The starting design was an antibody Fv modelled against cysteine dioxygenase, where it lay across a largely helical, acidic patch near the target's N-terminus.

Target sequence: MDTLIRKLREIFEDDEIDIDEVRLLLESYSSCKADWKKYAHFDPHKYTRNLVDRGNGKYNLMILCWAPGLGSNIHDHTNSHCFVKVLDGTLRESRFAWPETEDTVPMKQISQTDALTNDVTYMSDELGLHRMENPSHVENAVSLHLYIPPYQDCQIFDQRTGVKQTCTVTFYTKYGRKVDYRGSKEGKLKHVDTSGPSICGSSHHSASG

Starting design: VH: EVKLLESGPGLVAPSESLSITCTISGFSLTRRGVSWIRQPPGKGLEWLGVIGKDGDTYFNSLFKSRLSITRDNSKSQVFLEMDSLQTDDTAMYYCAKVNLLGALSYWGQGTSVTVSS VL: EIVMTQSPKFMSTSIGDRVNITCKATQNIDKYLTWYQQKPGQSPQALIFLAKVQSTGVPARFTGSGSGTDFTLTINNVKSEDLADYFCLQHSSGVSTFGSGTKLEIK

Modelled complex:
């Protein structure tokens, strides 16, 4: 993990980022539980987002923890590159087309793929929308997410209607420590200081990566 | 954006020396290496050598007695020197960026070198 | 030194076919093999890094497999734009080595 972070920071010292080199660096990392265990914090009712590194503001590197059967909303990536590496277990990625009309119609699923431990996937808004989920009823899943650049808000989509809603992303932990959201003044909207729950009311929702 | 551009003499007489300049942009020579490759007309690719981010060089053993690779980090330039050219050294000469894993990720357009009297 | 044996040297195929190109190394190079495509009159471009990782923008019909000493590039559903020369590169150490190349022609 420390070697991976050091090399990521080296890539991001330049103004122009080689996306292939980023992908290859993630592919070259072999998951070792001792490396990431300190960031892996589970909640039985929702997947968690656990910040690992911010890379001088040019990216967010985080670990997501998925108790059995948990999943994200269908969401976009706010014009950011999204890399996902499975660190433990299996994640299911369902991809969807952007809604093409203003009429409310069911969203069209393009594909469904299971990613195994050490697999790397890539998503961007040009490729569409996705949902991630842990398909196991008994085993945890853990994934490493890299967002380039960072974002705080994303759109989530209702699968039946294609209706979108802005969701503020939050962190369960930062650098291995739980985040305290007491004092946030936004009752249903997450503000820019990364504290508090998402805009979906007192939503425990997080934007998936 | 990453770019590499080769500039060479075009024609070289037999037994003379070749000097080619690779001018790079979009990355630093202190962070990534540059390799040299050639391709004789109608033939395959021949890896010639590399200069690494630390300035260390490695050469194809078939050419190492005739090759020199140097750089000027402040000008973003890498230099290929080859001695004692013969007609079978006629080729397209390329420079390419070496990524963190040692692969050639970006290539120049190449410069044609003909060895002829 | 590491020698890369690439086969076939030449292949003529039809649109829609599956094509396999192989590279063998004289020593274990783990996964440090990259595949390149060179279209007529162009510089080589990376297709597949680290034996199996597609470069950005490469069609899904290009896949790579193998490790150690035996590697395969597979082109599924060949298209007319796949007319090119194909090369493997081993880069497991400071010295790199190309395979001899494969010319793919489309009937």
């Amino acid at each position: 993990m420390d070697t991976l972070i050091r090399k990521l920071r080296e890539i991001f010292e330049d103004d122009e980022i080689d996306i292939d080199e980023v992908r290859l660096l993630l592919e070259s990392y072999s998951s070792c539980k001792a490396d990431w265990k300190k960031y892996a914090h589970f909640d039985p009712h929702k997947y968690t987002r656990n910040l690992v590194d911010r890379g001088n503001g040019k990216y967010n590197l985080m670990i997501l923890c998925w108790a059995p059967g948990l999943g994200s909303n269908i969401h976009d990536h706010t014009n950011s590159h999204c890399f996902v590496k499975v660190l433990d277990g299996t994640l299911r990625e369902s991809r969807f087309a952007w809604p093409e009309t203003e009429d409310t119609v069911p969203m069209k699923q393009i594909s469904q793929t299971d990613a195994l431990t050490n697999d790397v996937t890539y998503m961007s808004d040009e490729l569409g929308l996705h949902r991630m989920e842990n398909p196991s009823h008994v085993e945890n899943a853990v994934s490493l997410h890299l967002y380039i650049p960072p974002y705080q808000d994303c759109q989530i989509f209702d699968q039946r209607t294609g209706v979108k809603q802005t969701c503020t992303v939050t962190f369960y932990t930062k650098y291995g420590r739980k985040v305290d959201y007491r004092g946030s003044k936004e009752g249903k909207l997450k503000h820019v200081d990364t504290s508090g729950p998402s805009i979906c009311g007192s939503s425990h929702h997080s934007a998936s990566g | 954006e990453v770019k590499l551009l080769e500039s060479g003499p075009g024609l070289v007489a037999p037994s003379e020396s070749l000097s080619i300049t690779c001018t790079i942009s979009g990355f630093s020579l202190t962070r990534r290496g540059v390799s040299w490759i050639r391709q004789p007309p109608g033939k395959g690719l021949e890896w010639l050598g590399v200069i690494g981010k630390d300035g260390d060089t490695y050469f194809n053993s078939l050419f190492k007695s005739r090759l020199s690779i140097t750089r000027d980090n402040s000008k973003s330039q890498v230099f290929l020197e080859m001695d004692s050219l013969q007609t079978d050294d006629t080729a397209m000469y390329y420079c390419a960026k070496v990524n963190l894993l040692g692969a050639l990720s970006y290539w120049g357009q190449g410069t044609s070198v003909t060895v002829s009297s | 030194e590491i020698v890369m044996t690439q086969s076939p040297k030449f292949m003529s195929t039809s649109i829609g076919d599956r094509v396999n190109i192989t590279c063998k190394a004289t020593q274990n190079i783990d996964k440090y093999l990259t595949w390149y495509q060179q279209k007529p009159g162009q510089s080589p471009q990376a297709l597949i890094f680290l034996a199996k990782v597609q470069s950005t923008g490469v069609p899904a019909r290009f896949t790579g497999s193998g490790s150690g000493t035996d590697f395969t590039l597979t082109i599924n559903n060949v298209k007319s734009e796949d007319l090119a020369d194909y090369f493997c590169l081993q880069h497991s150490s400071g010295v790199s080595t190309f395979g001899s190349g494969t010319k793919l022609e489309i009937k």

Binder residues are marked HC (heavy chain) or LC (light chain) and numbered sequentially along each chain; residues without a prefix belong to the target. All structures were computed, and every statement about binding rests on a prediction of interface quality rather than a measurement.

In CDR-H3, HC L100 rested against I11 and E21, and HC L101 against L24 and S28. In CDR-H1, HC R31 and HC R32 formed salt bridges with the acidic residues E13, D14 and E21. CDR-L2 and the neighbouring framework residue LC F49 covered D20, R23, L24 and E27.

## HC L100E, LC V53Y and LC Q54K

The first mutant combined HC L100E, LC V53Y and LC Q54K. HC L100 had contacted I11 and E21, with a backbone hydrogen bond to the latter. LC V53 had lain against R23, L24 and E27, while LC Q54 only grazed R23. Predicted affinity was severely compromised. The mutant could not be placed reliably on the target. A carboxylate beside I11 and E21 plausibly replaced hydrophobic packing with repulsion, although the light-chain mutations may have contributed.

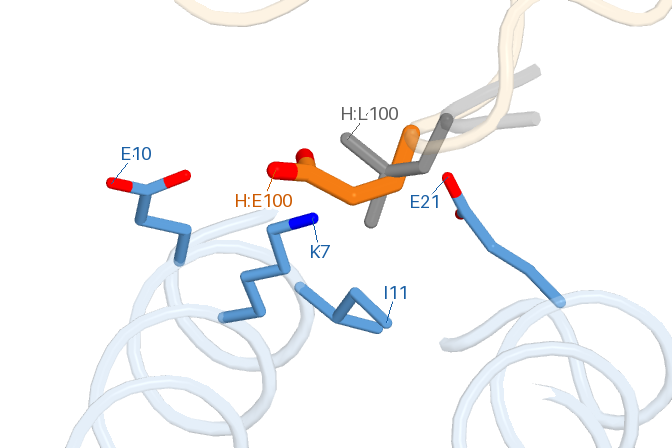
HC L100E is shown with K7, E10, I11 and E21, with the old side chain in gray, the new one in orange and target residues in blue. The close-ups each come from a single predicted structure, whose polar contacts are dashed; a bond that most other predictions lack is treated as absent in the text.

## HC R32N

HC R32N replaced the CDR-H1 arginine that paired with E21. Relative to the parent sequence, still the starting design, it made the modelled interaction weaker. The asparagine hydrogen-bonded to D14 instead, HC S28 gained a backbone hydrogen bond to D14, and HC K97 formed a salt bridge with E21. These additions apparently did not compensate for losing the direct link from this position to E21.

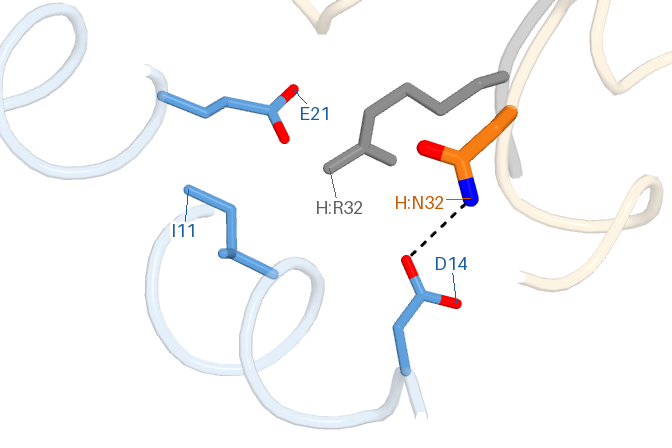
HC R32N is shown with I11, D14 and E21.

## HC R32Y

HC R32Y exchanged the same salt-bridging arginine for tyrosine. The mutation was predicted to be roughly neutral for binding and was not retained. The tyrosine hydrogen-bonded to E21, and LC L50 gained contact with E27 and S28. Meanwhile, HC N99 left E21, and some CDR-L2 hydrogen bonding to D20 was lost. A long, neutral donor thus seemed able to stand in for the positive charge.

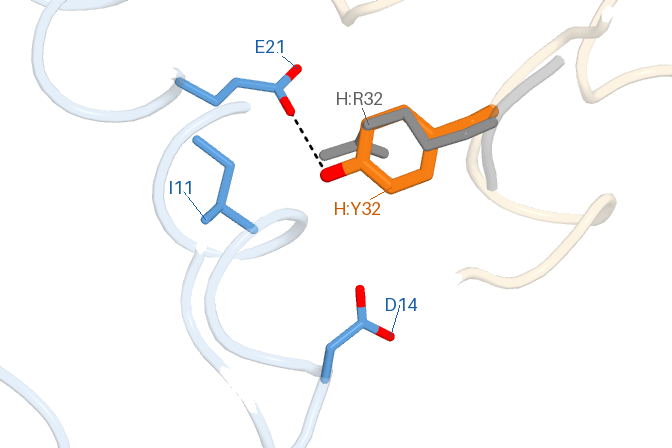
HC R32Y is shown with I11, D14 and E21.

## LC V53S

LC V53S placed a small polar residue in CDR-L2, where valine had rested on R23, L24 and E27. Predicted affinity was essentially unaltered, and the parent sequence was kept. The serine hydrogen-bonded to R23 and E27, suggesting that polar contacts with these charged neighbours could offset the lost packing.

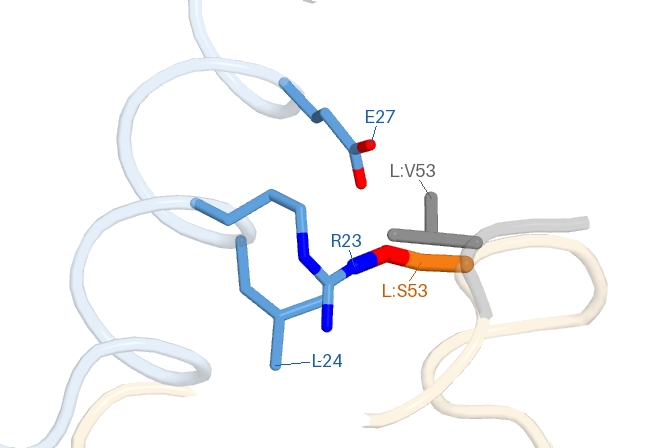
LC V53S is shown with R23, L24 and E27.

## HC L100A

HC L100A shortened the CDR-H3 leucine that lay against I11 and E21. Relative to the parent sequence, it made the predicted interaction far weaker. No dependable binding geometry emerged. Because this mutation stood alone, it implicated the side chain directly: a methyl group was probably too small to cover I11.

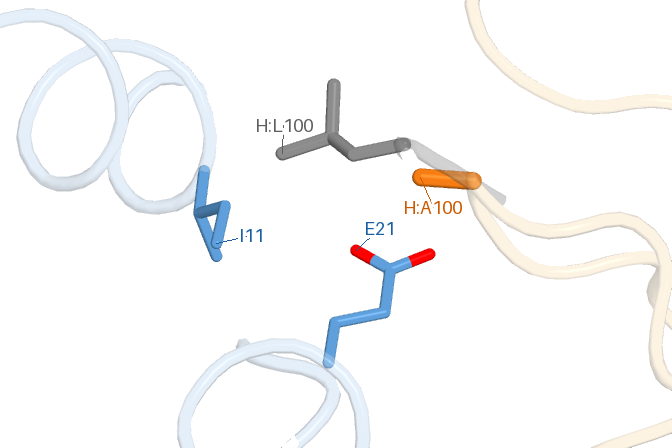
HC L100A is shown with I11 and E21.

## HC R32H

HC R32H substituted histidine for the arginine bridging to E21. It was predicted to be detrimental to binding and was discarded. The histidine made only glancing contact with D14 and E21. Taken with asparagine and tyrosine, this suggested that the position needed a side chain long enough to make a polar bond with E21.

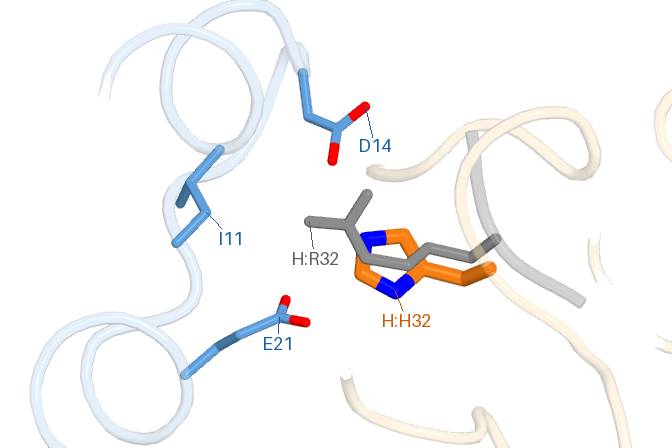
HC R32H is shown with I11, D14 and E21.

## HC R31H, HC Y106Q and LC S55F

This mutant carried HC R31H, HC Y106Q and LC S55F. HC R31 had lain against E13 and formed salt bridges with E13 and D14, HC Y106 had contacted D18, and LC S55 had hydrogen-bonded to D20. Predicted affinity improved, and the mutant became the parent sequence. HC H31 stayed against E13 and hydrogen-bonded to D14, while HC Q106 scarcely reached D18. LC F55 rested on D20, and LC L50 gained contact with S28. The salt bridges of HC R31 therefore appeared dispensable, but the gain could not be assigned to any one mutation.

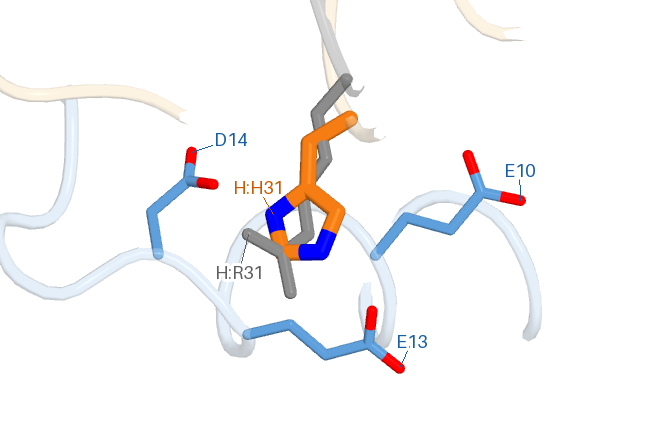
HC R31H is shown with E10, E13 and D14.

## HC L100V

HC L100V altered a leucine that now contacted K7, I11 and E21 and kept its backbone hydrogen bond to E21. Relative to the parent sequence, it made the computed interaction stronger, and it was carried forward. Valine preserved the contacts with I11 and E21 and added a backbone hydrogen bond to K7. HC L101 reached L25, and LC Q54 made a backbone hydrogen bond to R23. Contacts were lost between HC E1 and E16, LC V53 and R23, and LC F55 and D20. Valine may have let the loop settle closer while retaining hydrophobic bulk that alanine lacked.

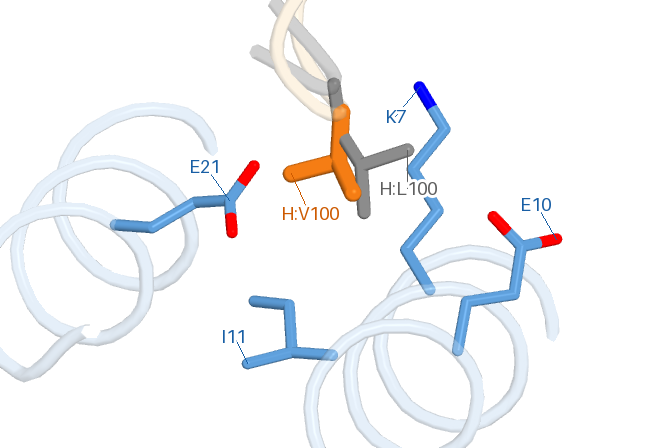
HC L100V is shown with K7, E10, I11 and E21.

## HC K53R

HC K53R changed a CDR-H2 lysine that formed a salt bridge with E10. The mutation was predicted to benefit binding and joined the parent sequence. The binder shifted on the target, and the arginine formed salt bridges with both E10 and E13 while lying against E10 and G209. Its broad guanidinium group probably spanned the neighbouring carboxylates better than lysine could, although the shift may also have mattered.

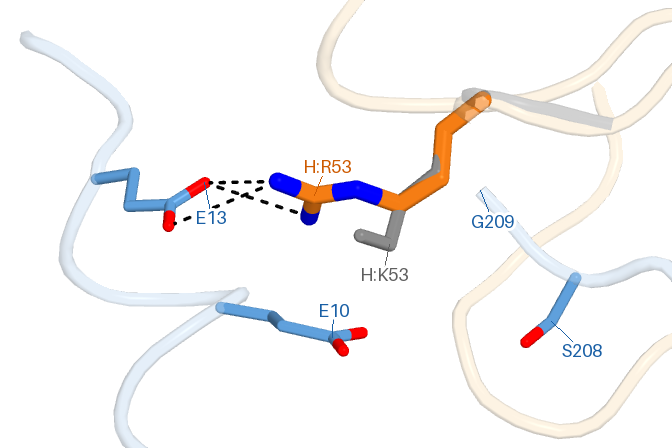
HC K53R is shown with E10, E13, S208 and G209, with the old binder superposed on the new pose.

## HC G102Y

HC G102Y added an aromatic side chain to a CDR-H3 glycine that only brushed S206. Computed affinity was about the same, so glycine remained. The tyrosine found no consistent partner on the target, although HC R32 gained a hydrogen bond to the backbone of E10. The ring seemed to be tolerated without adding useful contact.

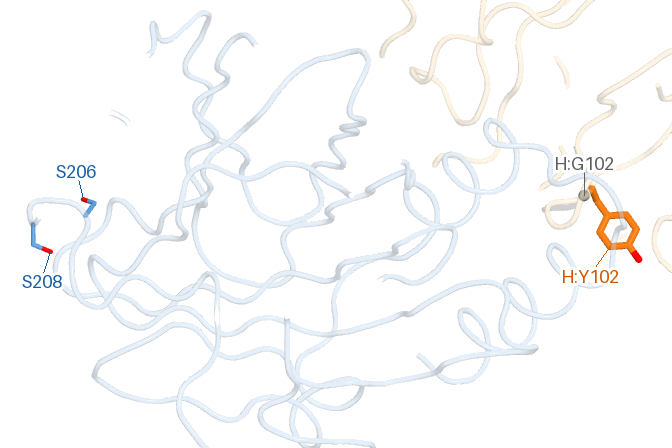
HC G102Y is shown with S206 and S208.

## LC S92A

LC S92A removed the hydroxyl from a CDR-L3 serine in marginal contact with H204 and H205. Relative to the parent sequence, the predicted interaction was neither clearly stronger nor weaker, and the mutation was not kept. The alanine made a backbone hydrogen bond to H204. This contact near the target's C-terminus probably contributed little.

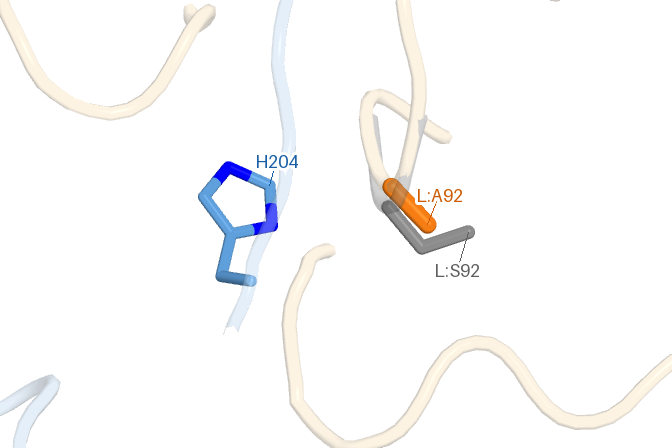
LC S92A is shown with H204.

## LC F55G

LC F55G removed the CDR-L2 phenylalanine introduced earlier, which by now had no persistent contact with the target. It was predicted to be beneficial for binding and was adopted. The glycine merely grazed R23, so the contacts did not explain the gain. Removing an idle ring or freeing the backbone may have helped the loop fit.

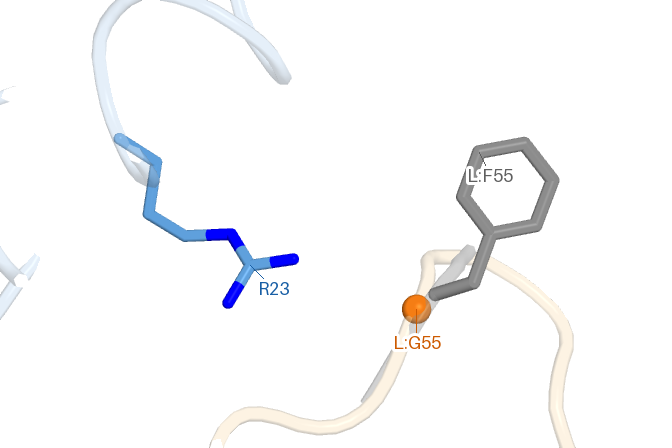
LC F55G is shown with R23.

## HC L101S, LC K31R and LC F49I

HC L101S, LC K31R and LC F49I were introduced together. HC L101 had covered L24, L25 and S28, and LC F49 had also contacted L24. LC K31, in CDR-L1, had lain against S28 and hydrogen-bonded to S30 and the backbone of E27 and S28. Predicted affinity was greatly compromised, and the parent sequence stood. The mutant had no reliable placement on the target. Reduced hydrophobic cover over L24 was a plausible cause, but the individual effects could not be separated.

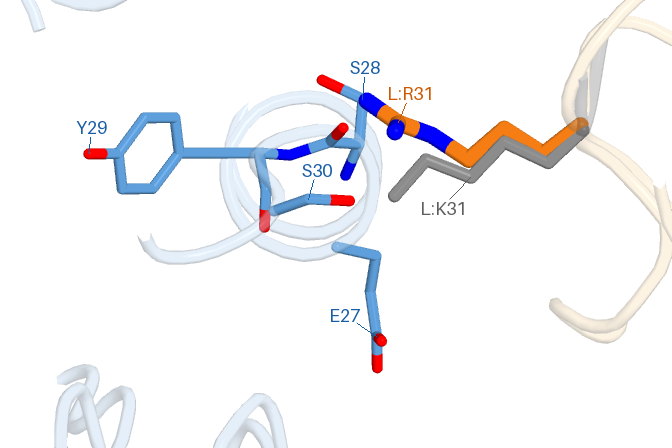
LC K31R is shown with E27, S28, Y29 and S30, with the mutant superposed on the parent's pose.

## HC L101F

HC L101F enlarged the leucine seated on L24, L25 and S28. Relative to the parent sequence, it made the modelled interaction much weaker and was rejected. The phenylalanine still contacted L24 and L25, but no longer S28. LC K31 lost its packing against S28 and its bond to the E27 backbone, and HC R32 lost a salt bridge with D14. New contacts formed between HC H31 and D14, HC K97 and D18, and LC T56 and R23. The ring was probably too bulky for this site and disturbed the surrounding fit.

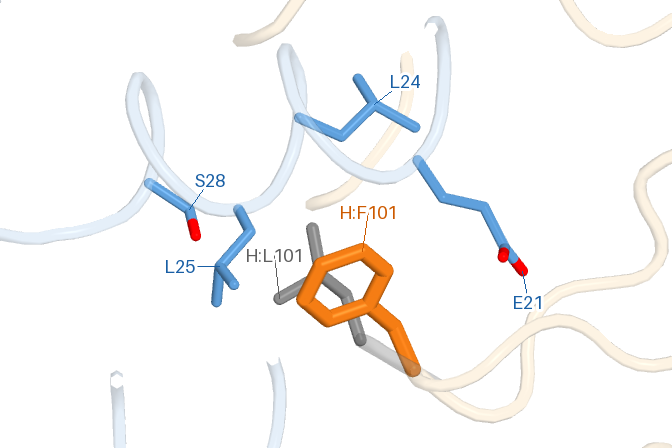
HC L101F is shown with E21, L24, L25 and S28.

## HC N99F, LC F49Y and LC V53D

This mutant combined HC N99F, LC F49Y and LC V53D. HC N99 had contacted E21, LC F49 had contacted L24, and LC V53 had lain against L24 and E27. The combination was predicted to be strongly detrimental to binding and was not retained. HC F99 spread over D18, D20, E21 and L24, and LC Y49 touched D20 and L24. LC D53 left L24 and sat close to the like-charged E27. Backbone hydrogen bonds to E16 and D20 appeared, but LC K31 lost its bonds to S28 and S30, and LC L50 left E27. Since neutral serine had been tolerated at LC position 53 in the starting design, charge repulsion was a reasonable suspect, although the aromatic substitutions could not be excluded.

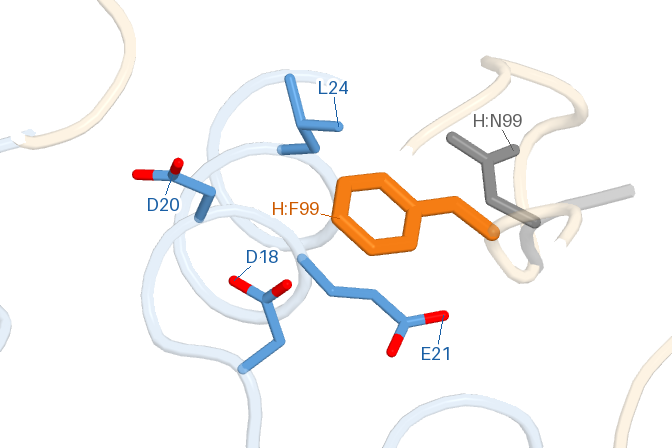
HC N99F is shown with D18, D20, E21 and L24.

## The final design and the target's preferences

The best design was the one obtained with LC F55G, and its predicted binding was far better than that of the starting design. It differed from the start by HC R31H, HC K53R, HC L100V, HC Y106Q and LC S55G.

Final design: VH: EVKLLESGPGLVAPSESLSITCTISGFSLTHRGVSWIRQPPGKGLEWLGVIGRDGDTYFNSLFKSRLSITRDNSKSQVFLEMDSLQTDDTAMYYCAKVNVLGALSQWGQGTSVTVSS VL: EIVMTQSPKFMSTSIGDRVNITCKATQNIDKYLTWYQQKPGQSPQALIFLAKVQGTGVPARFTGSGSGTDFTLTINNVKSEDLADYFCLQHSSGVSTFGSGTKLEIK

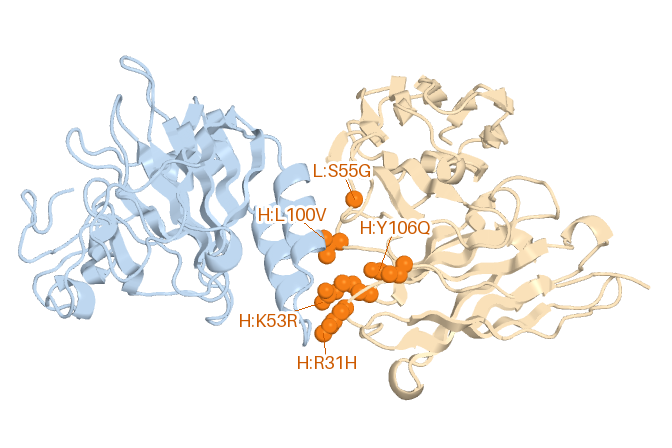
The final complex is shown with the target in pale blue, the binder in pale orange and the side chains that differ from the start as orange spheres.

The predictions favored a closely fitted aliphatic centre in CDR-H3. At HC position 100, against I11 and E21, valine did better than leucine, whereas alanine did far worse. At HC position 101, over L24, L25 and S28, leucine was strongly preferred to phenylalanine. LC F49, LC L50 and LC V53 completed the cover of L24, although serine had been acceptable at the last of these.

Around this centre, the predictions favored cations and hydrogen-bond donors able to reach the target's carboxylates: arginine at HC position 53 for E10 and E13, and arginine or tyrosine at HC position 32 for E21. The final model also had polar links from HC H31 to D14, LC T56 to D20 and LC K31 to E27, S28 and S30, none of them tested in isolation. At LC position 55, glycine was preferred to phenylalanine. The changes to avoid were shorter polar residues at HC position 32, too little bulk at HC position 100 and too much at HC position 101. Less certainly, because the evidence came from combined mutations, the predictions also disfavored acidic residues facing E21 or E27.